The starting design is a helical minibinder of 63 residues, directed at a DUF4180 domain-containing protein from Gammaproteobacteria. Modelled with that target, it has no settled way of sitting on the surface, so there are no reliable contacts to describe yet. All the structures and binding outcomes here are computed, and none has been measured.

Target sequence: MAAIHREGSGLILGSHDEIAEVLSRSLSQSGIVLNERDLAPAFFDLSTRIAGELFQKIINYHSLLAIVVVDPARYGERFSELVHEHQDHSHIRFFKNQTDAELWLTAVT

Starting binder sequence: MTREQRERRRLARRFRREFRRAVRERGPPEHQIRAFRRFIRMLLRGIIPIDDAEPIFEHAGWP

Modelled complex:
């Protein structure tokens, strides 16, 4: 059963400090779905290494991460490349809507 | 057994003790129990770095 970020949780991933909480929720719920409302601008700036560190730990800890972003191009070319690189990734994928993210997590768990 | 392996076992014993207390008090769903066991297995096998183990355990909301 994958963790869906629920209203009122207060999680906003915008620094390295929140990475442990995201990992913890992913591990405790066999995966996590993050929406754009869960992500501060710094997440989309790849030079901060927030996404890189999170993704590396998701992979290393054998966990699952789905990220819902309607239009990746809004966040620049580097972010769009990251999304393309993960279109068939076994642990980390991007989706345009919540339903597809949940279907993927259910199918792979 | 190495010093690192002993430290991992000590952490696992403490986390199990705390998790058992939470189980008695709140009765978590089975999938959280399975997830906790997987976390402990990964910790003991060296997949999760020792420095990450405490923050992950604390933030997991294990029941």
């Amino acid at each position: 059963m994958a963790a869906i970020h629920r209203e009122g949780s207060g999680l906003i991933l915008g620094s390295h400090d929140e990475i442990a909480e995201v990992l913890s929720r992913s591990l405790s719920q066999s995966g996590i779905v993050l929406n754009e409302r869960d992500l501060a601008p710094a997440f989309f700036d790849l030079s901060t290494r927030i996404a890189g560190e999170l993704f590396q730990k998701i992979i290393n800890y054998h966990s699952l991460l789905a990220i819902v972003v309607v239009d990746p191009a809004r966040y620049g070319e580097r972010f769009s490349e990251l999304v393309h690189e993960h279109q068939d990734h076994s642990h980390i994928r991007f989706f345009k809507n919540q339903t597809d993210a949940e279907l993927w997590l259910t199918a792979v768990t | 057994m190495t010093r690192e392996q002993r430290e991992r076992r000590r952490l696992a014993r403490r986390f199990r003790r705390e998790f058992r207390r939470a189980v008695r008090e709140r009765g978590p769903p089975e999938h959280q129990i399975r997830a906790f066991r997987r976390f402990i297995r990964m910790l003991l096998r060296g997949i999760i770095p020792i420095d990450d183990a405490e923050p992950i355990f604390e933030h997991a909301g294990w029941p």

## Mutant 1: P28F

P28F puts phenylalanine in place of a binder loop proline that has no assignable target contacts. The predicted verdict is improved binding, and this becomes the best design so far. The binder now has a defined pose, yet F28 makes no consistent contact with the target. The effect may be indirect, perhaps through a change in the loop's shape.

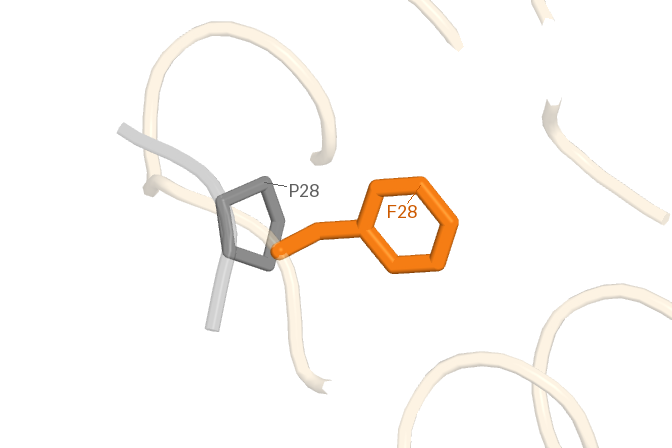
Close-up of P28F, with the old side chain gray and the new one orange; target residues, blue in close-ups, are too distant to appear here. These views use one predicted model apiece and draw its polar contacts as dashes; some don't hold up in repeat predictions, and the text doesn't count them.

## Mutant 2: H59R

Binder H59, in helix 3, rests against target A20 and E21, and H59R makes it an arginine. The model says this greatly weakens the interface, so histidine stays. The binder can no longer be placed reliably. Arginine looks like a natural partner for E21, but a long, flexible chain may be a poor substitute for a ring's packing.

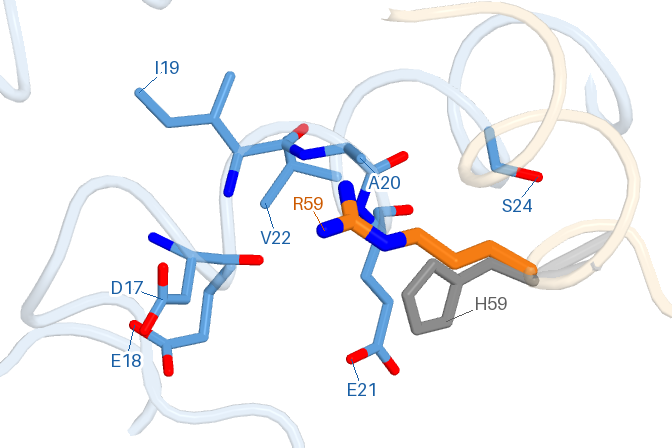
H59R laid onto the earlier design's pose, near target residues including A20, E21 and S24.

## Mutant 3: I48F

I48F introduces an aromatic ring in the binder loop before helix 3, where isoleucine leans on target Y61. Modelled in complex, this mutant is seemingly a weaker binder, and it is set aside. Its placement is uncertain, but plausibly the larger, flat phenylalanine fits less well beside the tyrosine.

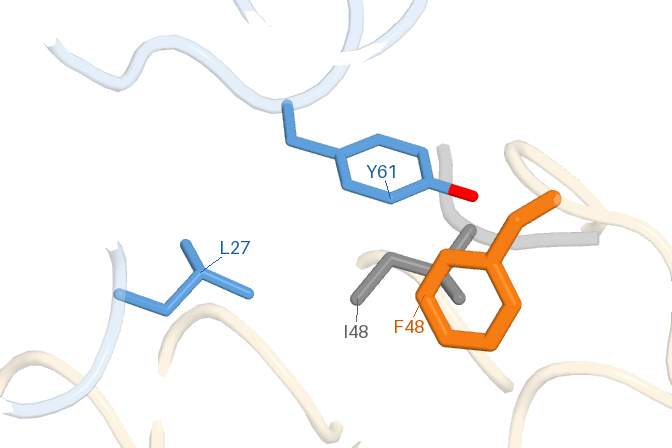
I48F with target L27 and Y61.

## Mutant 4: A60Q

Binder A60, in helix 3, hydrogen bonds through its backbone to target S24. With A60Q, the binder ends up with much worse predicted binding, so alanine is kept. No dependable pose emerges. Glutamine has the same backbone groups, which suggests that its side chain is too large for so close an approach.

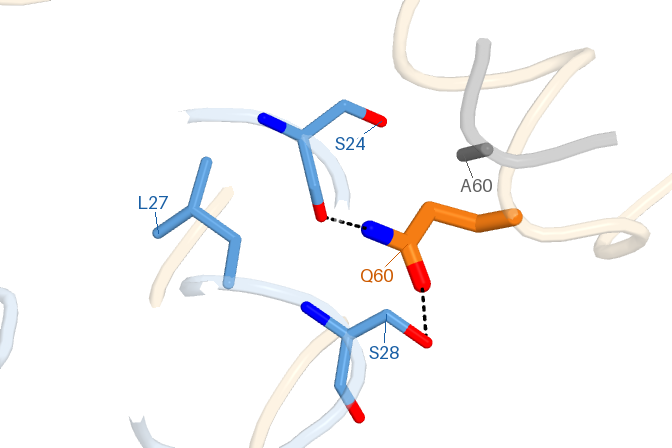
A60Q with target S24, L27 and S28.

## Mutant 5: D52M

D52M changes an aspartate in binder helix 3 that forms a salt bridge with target K57 and a hydrogen bond to target Y61. The expected effect is much weaker binding, and the mutation is dropped. The complex loses its defined arrangement, probably because uncharged methionine cannot replace those polar interactions.

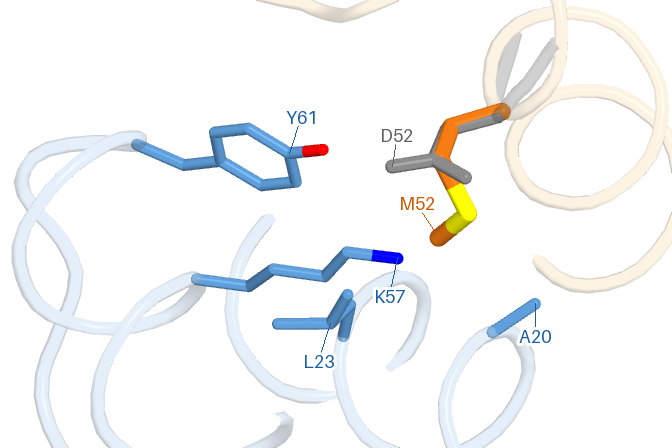
D52M laid onto the earlier design's pose, with target A20, L23, K57 and Y61.

## Mutant 6: H31V and I48F

H31V replaces a histidine in binder helix 2 that touches target M1, while I48F again alters the contact with target Y61. Following these mutations, the binder is predicted to bind far less tightly, and neither is kept. There is no trustworthy pose to inspect. I48F is already unfavorable alone, and H31V may add to that, but its effect by itself is untested.

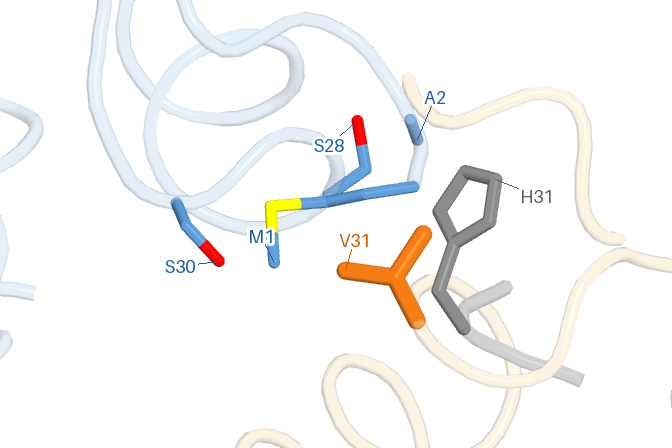
H31V with target M1, A2, S28 and S30.

## Mutant 7: I48F and D52Q

Here I48F comes with D52Q, changing both the binder's packing against target Y61 and its polar links to target K57 and Y61. The computed verdict is much worse binding, so the best design so far still carries only P28F. The pose is unresolved. Glutamine can hydrogen bond but cannot form a salt bridge, which may compound the cost of I48F.

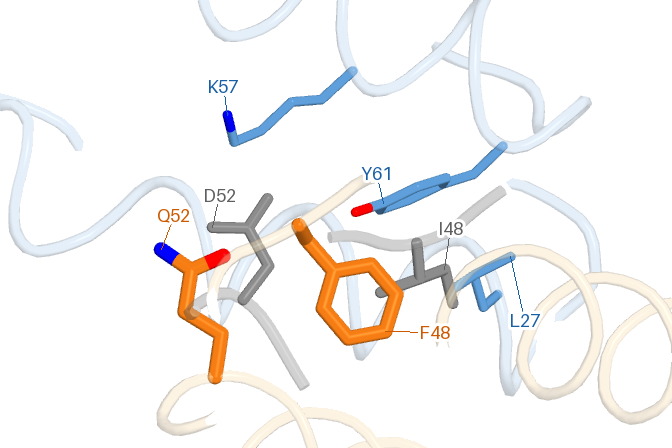
D52Q and I48F with target L27, K57 and Y61.

## Mutant 8: I48V

I48V trims one carbon from the binder isoleucine lying against target Y61. According to the model, this weakens the interface, and isoleucine stays. The binder again lacks a clear seat. With both a larger and a smaller side chain faring worse, the position seems to need isoleucine's reach and shape as well as its hydrophobicity.

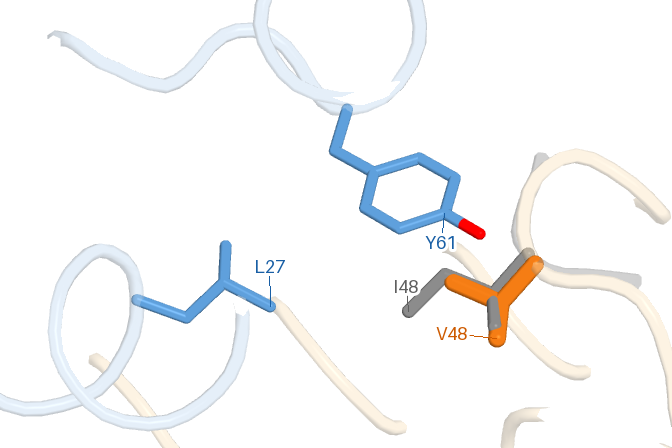
I48V with target L27 and Y61.

## Mutant 9: P55K

Binder P55, in helix 3, only grazes target A20, and P55K makes it a lysine. The modelled mutant appears to be a stronger binder and becomes the best design so far, carrying P28F and P55K. K55 packs against A20, and neighboring binder I56 gains contact with target L23. Removing proline may let the helix sit better, and the positive charge may suit a target helix bearing D17 and E21, although no salt bridge to either is seen.

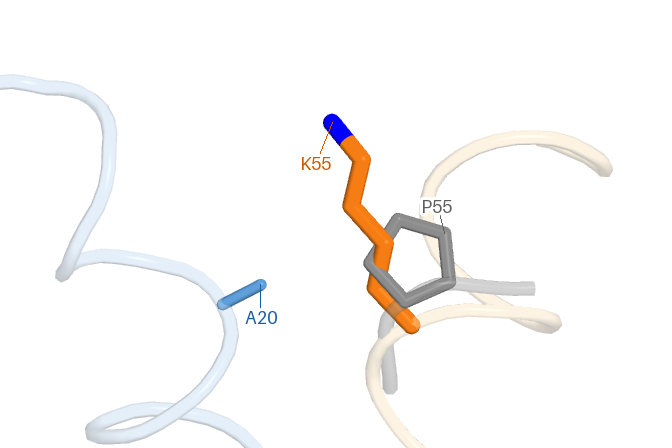
P55K with target A20.

## Mutant 10: R38Y

Binder R38, in helix 2, lies against target H62 and hydrogen bonds to its backbone. With R38Y, the binder ends up binding far worse in the prediction, so arginine remains. The model finds no convincing placement. A rigid tyrosine ring probably cannot deliver a hydrogen bond donor to that target loop as flexible arginine does.

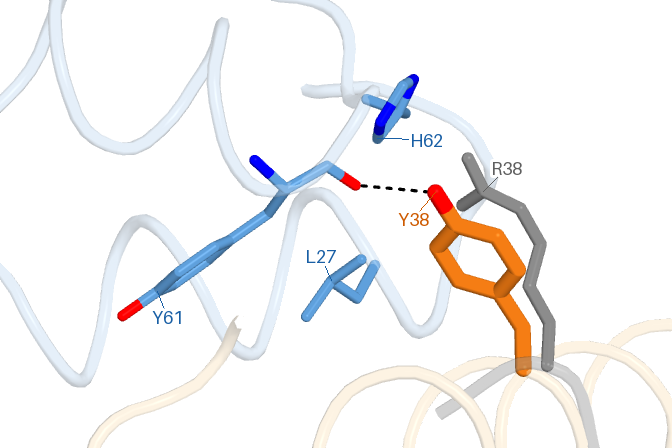
R38Y with target L27, Y61 and H62.

## Mutant 11: A60E

A60E puts glutamate at the binder position whose backbone bonds to target S24. The predicted effect is that binding gets much weaker, and the mutation is discarded. As with glutamine, the pose becomes uncertain. Since neutral and charged replacements both fare badly, size is the likelier shared cause.

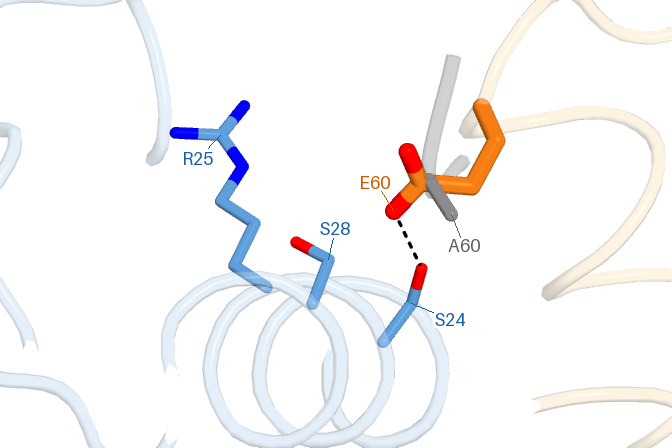
A60E with target S24, R25 and S28.

## Mutant 12: A35L and P49F

A35L enlarges a residue in binder helix 2 that touches target S28, and P49F replaces a binder loop proline resting on target Y61. After both mutations, the binder is expected to bind about as tightly as the best design so far, and neither is carried forward.

L35 still meets S28. F49 packs against target K57 and makes a backbone hydrogen bond to Y61, while binder H59 loses contact with target A20. Gains and losses may cancel, or both mutations may simply be tolerated.

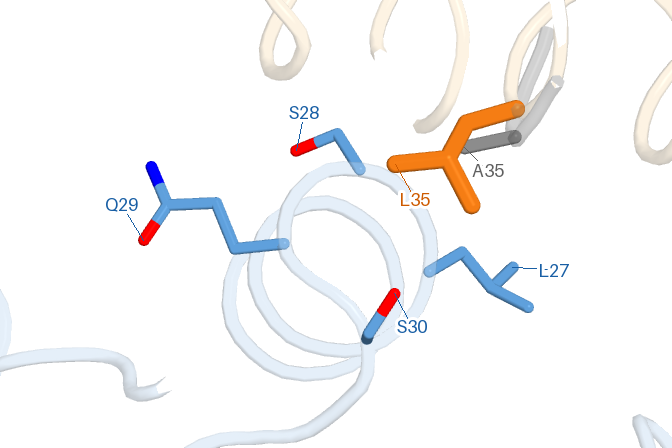
A35L with target L27, S28, Q29 and S30.

## Mutant 13: K55E

K55E reverses the charge of the binder lysine beside target A20. The verdict on predicted binding is a large loss, so lysine stays. E55 still touches A20, but binder I56 loses target L23. Reaching A20 is evidently not enough, and repulsion from target D17 and E21 is a plausible explanation that also fits the earlier gain with lysine.

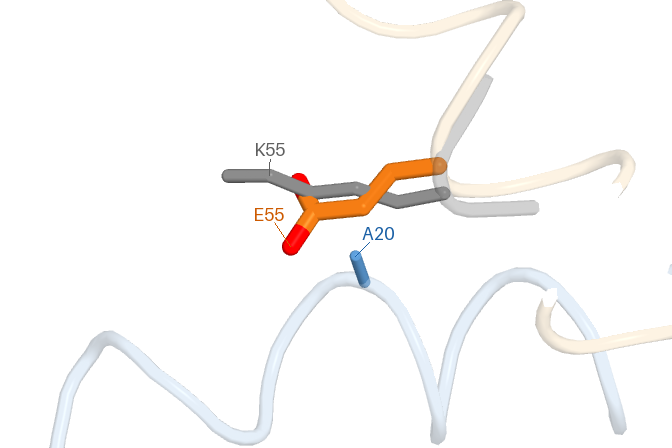
K55E with target A20.

## Mutant 14: M42W

Binder M42, in helix 2, is among the side chains gathered around target Y61, and M42W makes it a tryptophan. The model reports a much weaker interface, and methionine is retained. No clear pose survives. The bulky indole probably crowds a spot where methionine can bend to fit.

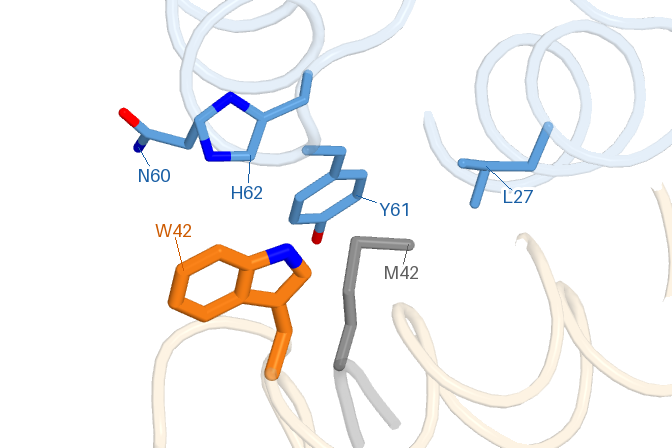
M42W with target L27, N60, Y61 and H62.

## Mutant 15: R38K

R38K substitutes lysine for the binder arginine that packs against target H62 and bonds to its backbone. In the modelled complex, this mutant seems about equal as a binder, and it is not adopted. K38 keeps the hydrogen bond without the packing. Taken with R38Y, this suggests that a flexible, positively charged donor is what matters here.

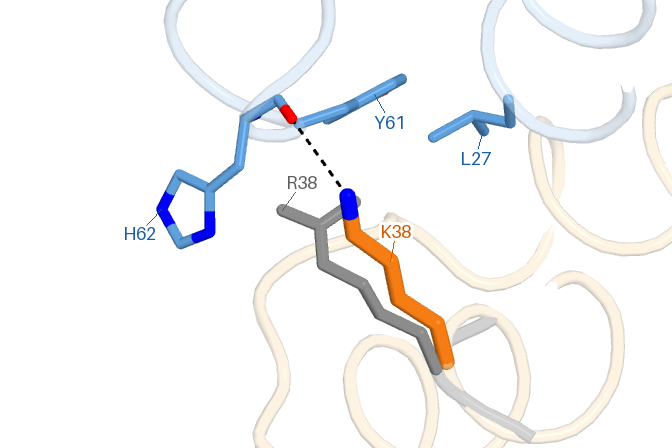
R38K with target L27, Y61 and H62.

## Mutant 16: P49D and H59Y

P49D replaces the binder proline against target Y61, and H59Y replaces the binder histidine against target A20 and E21. Following these mutations, the binder is predicted to bind far more tightly, and both are kept.

D49 forms a salt bridge with target K57 and a backbone hydrogen bond to Y61, while Y59 packs against E21. Binder I56 loses its contacts with target L23 and Y61, so those appear dispensable here. The salt bridge is an attractive explanation, since F49 also bonds to Y61 in a mutant with no net gain. Still, neither mutation is tested alone, so the credit belongs to the pair.

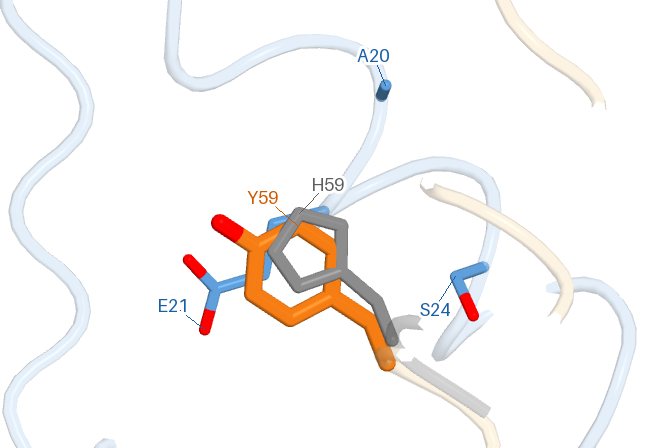
H59Y with target A20, E21 and S24.

## The resulting design

The best design overall carries P28F, P49D, P55K and H59Y. It is predicted to bind far better than the start, and its interface is modelled with confidence.

Final binder sequence: MTREQRERRRLARRFRREFRRAVRERGFPEHQIRAFRRFIRMLLRGIIDIDDAEKIFEYAGWP

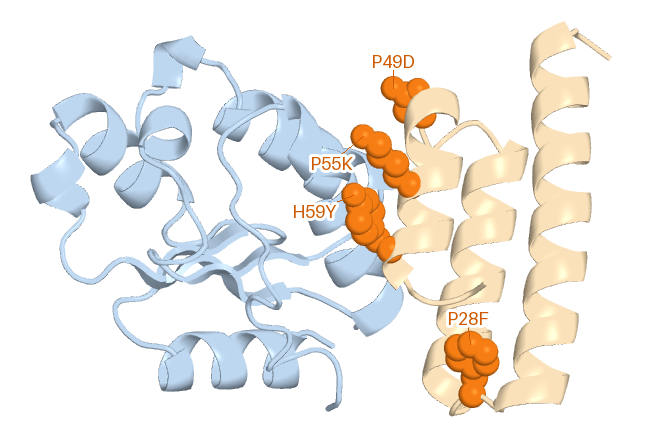
The whole final complex, with the target pale blue, the binder pale orange and the side chains that differ from the start as orange spheres.

## What this target wants from a binder

The predictions favor a binder that surrounds target Y61 with closely fitted hydrophobic side chains and offers negative charge to target K57. Binder M42, I47 and I48 supply the packing, while D49 and D52 pair with K57 and hydrogen bond to Y61. Nearby, the backbone of target H62 accepts a hydrogen bond from either arginine or lysine at binder position 38.

Along the target helix from A20 to S28, the predictions favor a close approach. Binder K55 meets A20, Y59 lies against E21, and I56 covers S24 and L27, with the backbones of I56 and A60 bonding to S24. Binder A35 and W62 rest on target S28, and binder Q32 bonds to its backbone. Among the residues tried, the binder does best with lysine at 55, a ring at 59 and a small alanine at 60. Phenylalanine at binder position 28 is also favored, although it has no steady target contact.

The predictions argue against bulk at binder positions 42 and 60, resizing I48, removing the charge of D52, glutamate at 55, tyrosine at 38 and arginine at 59.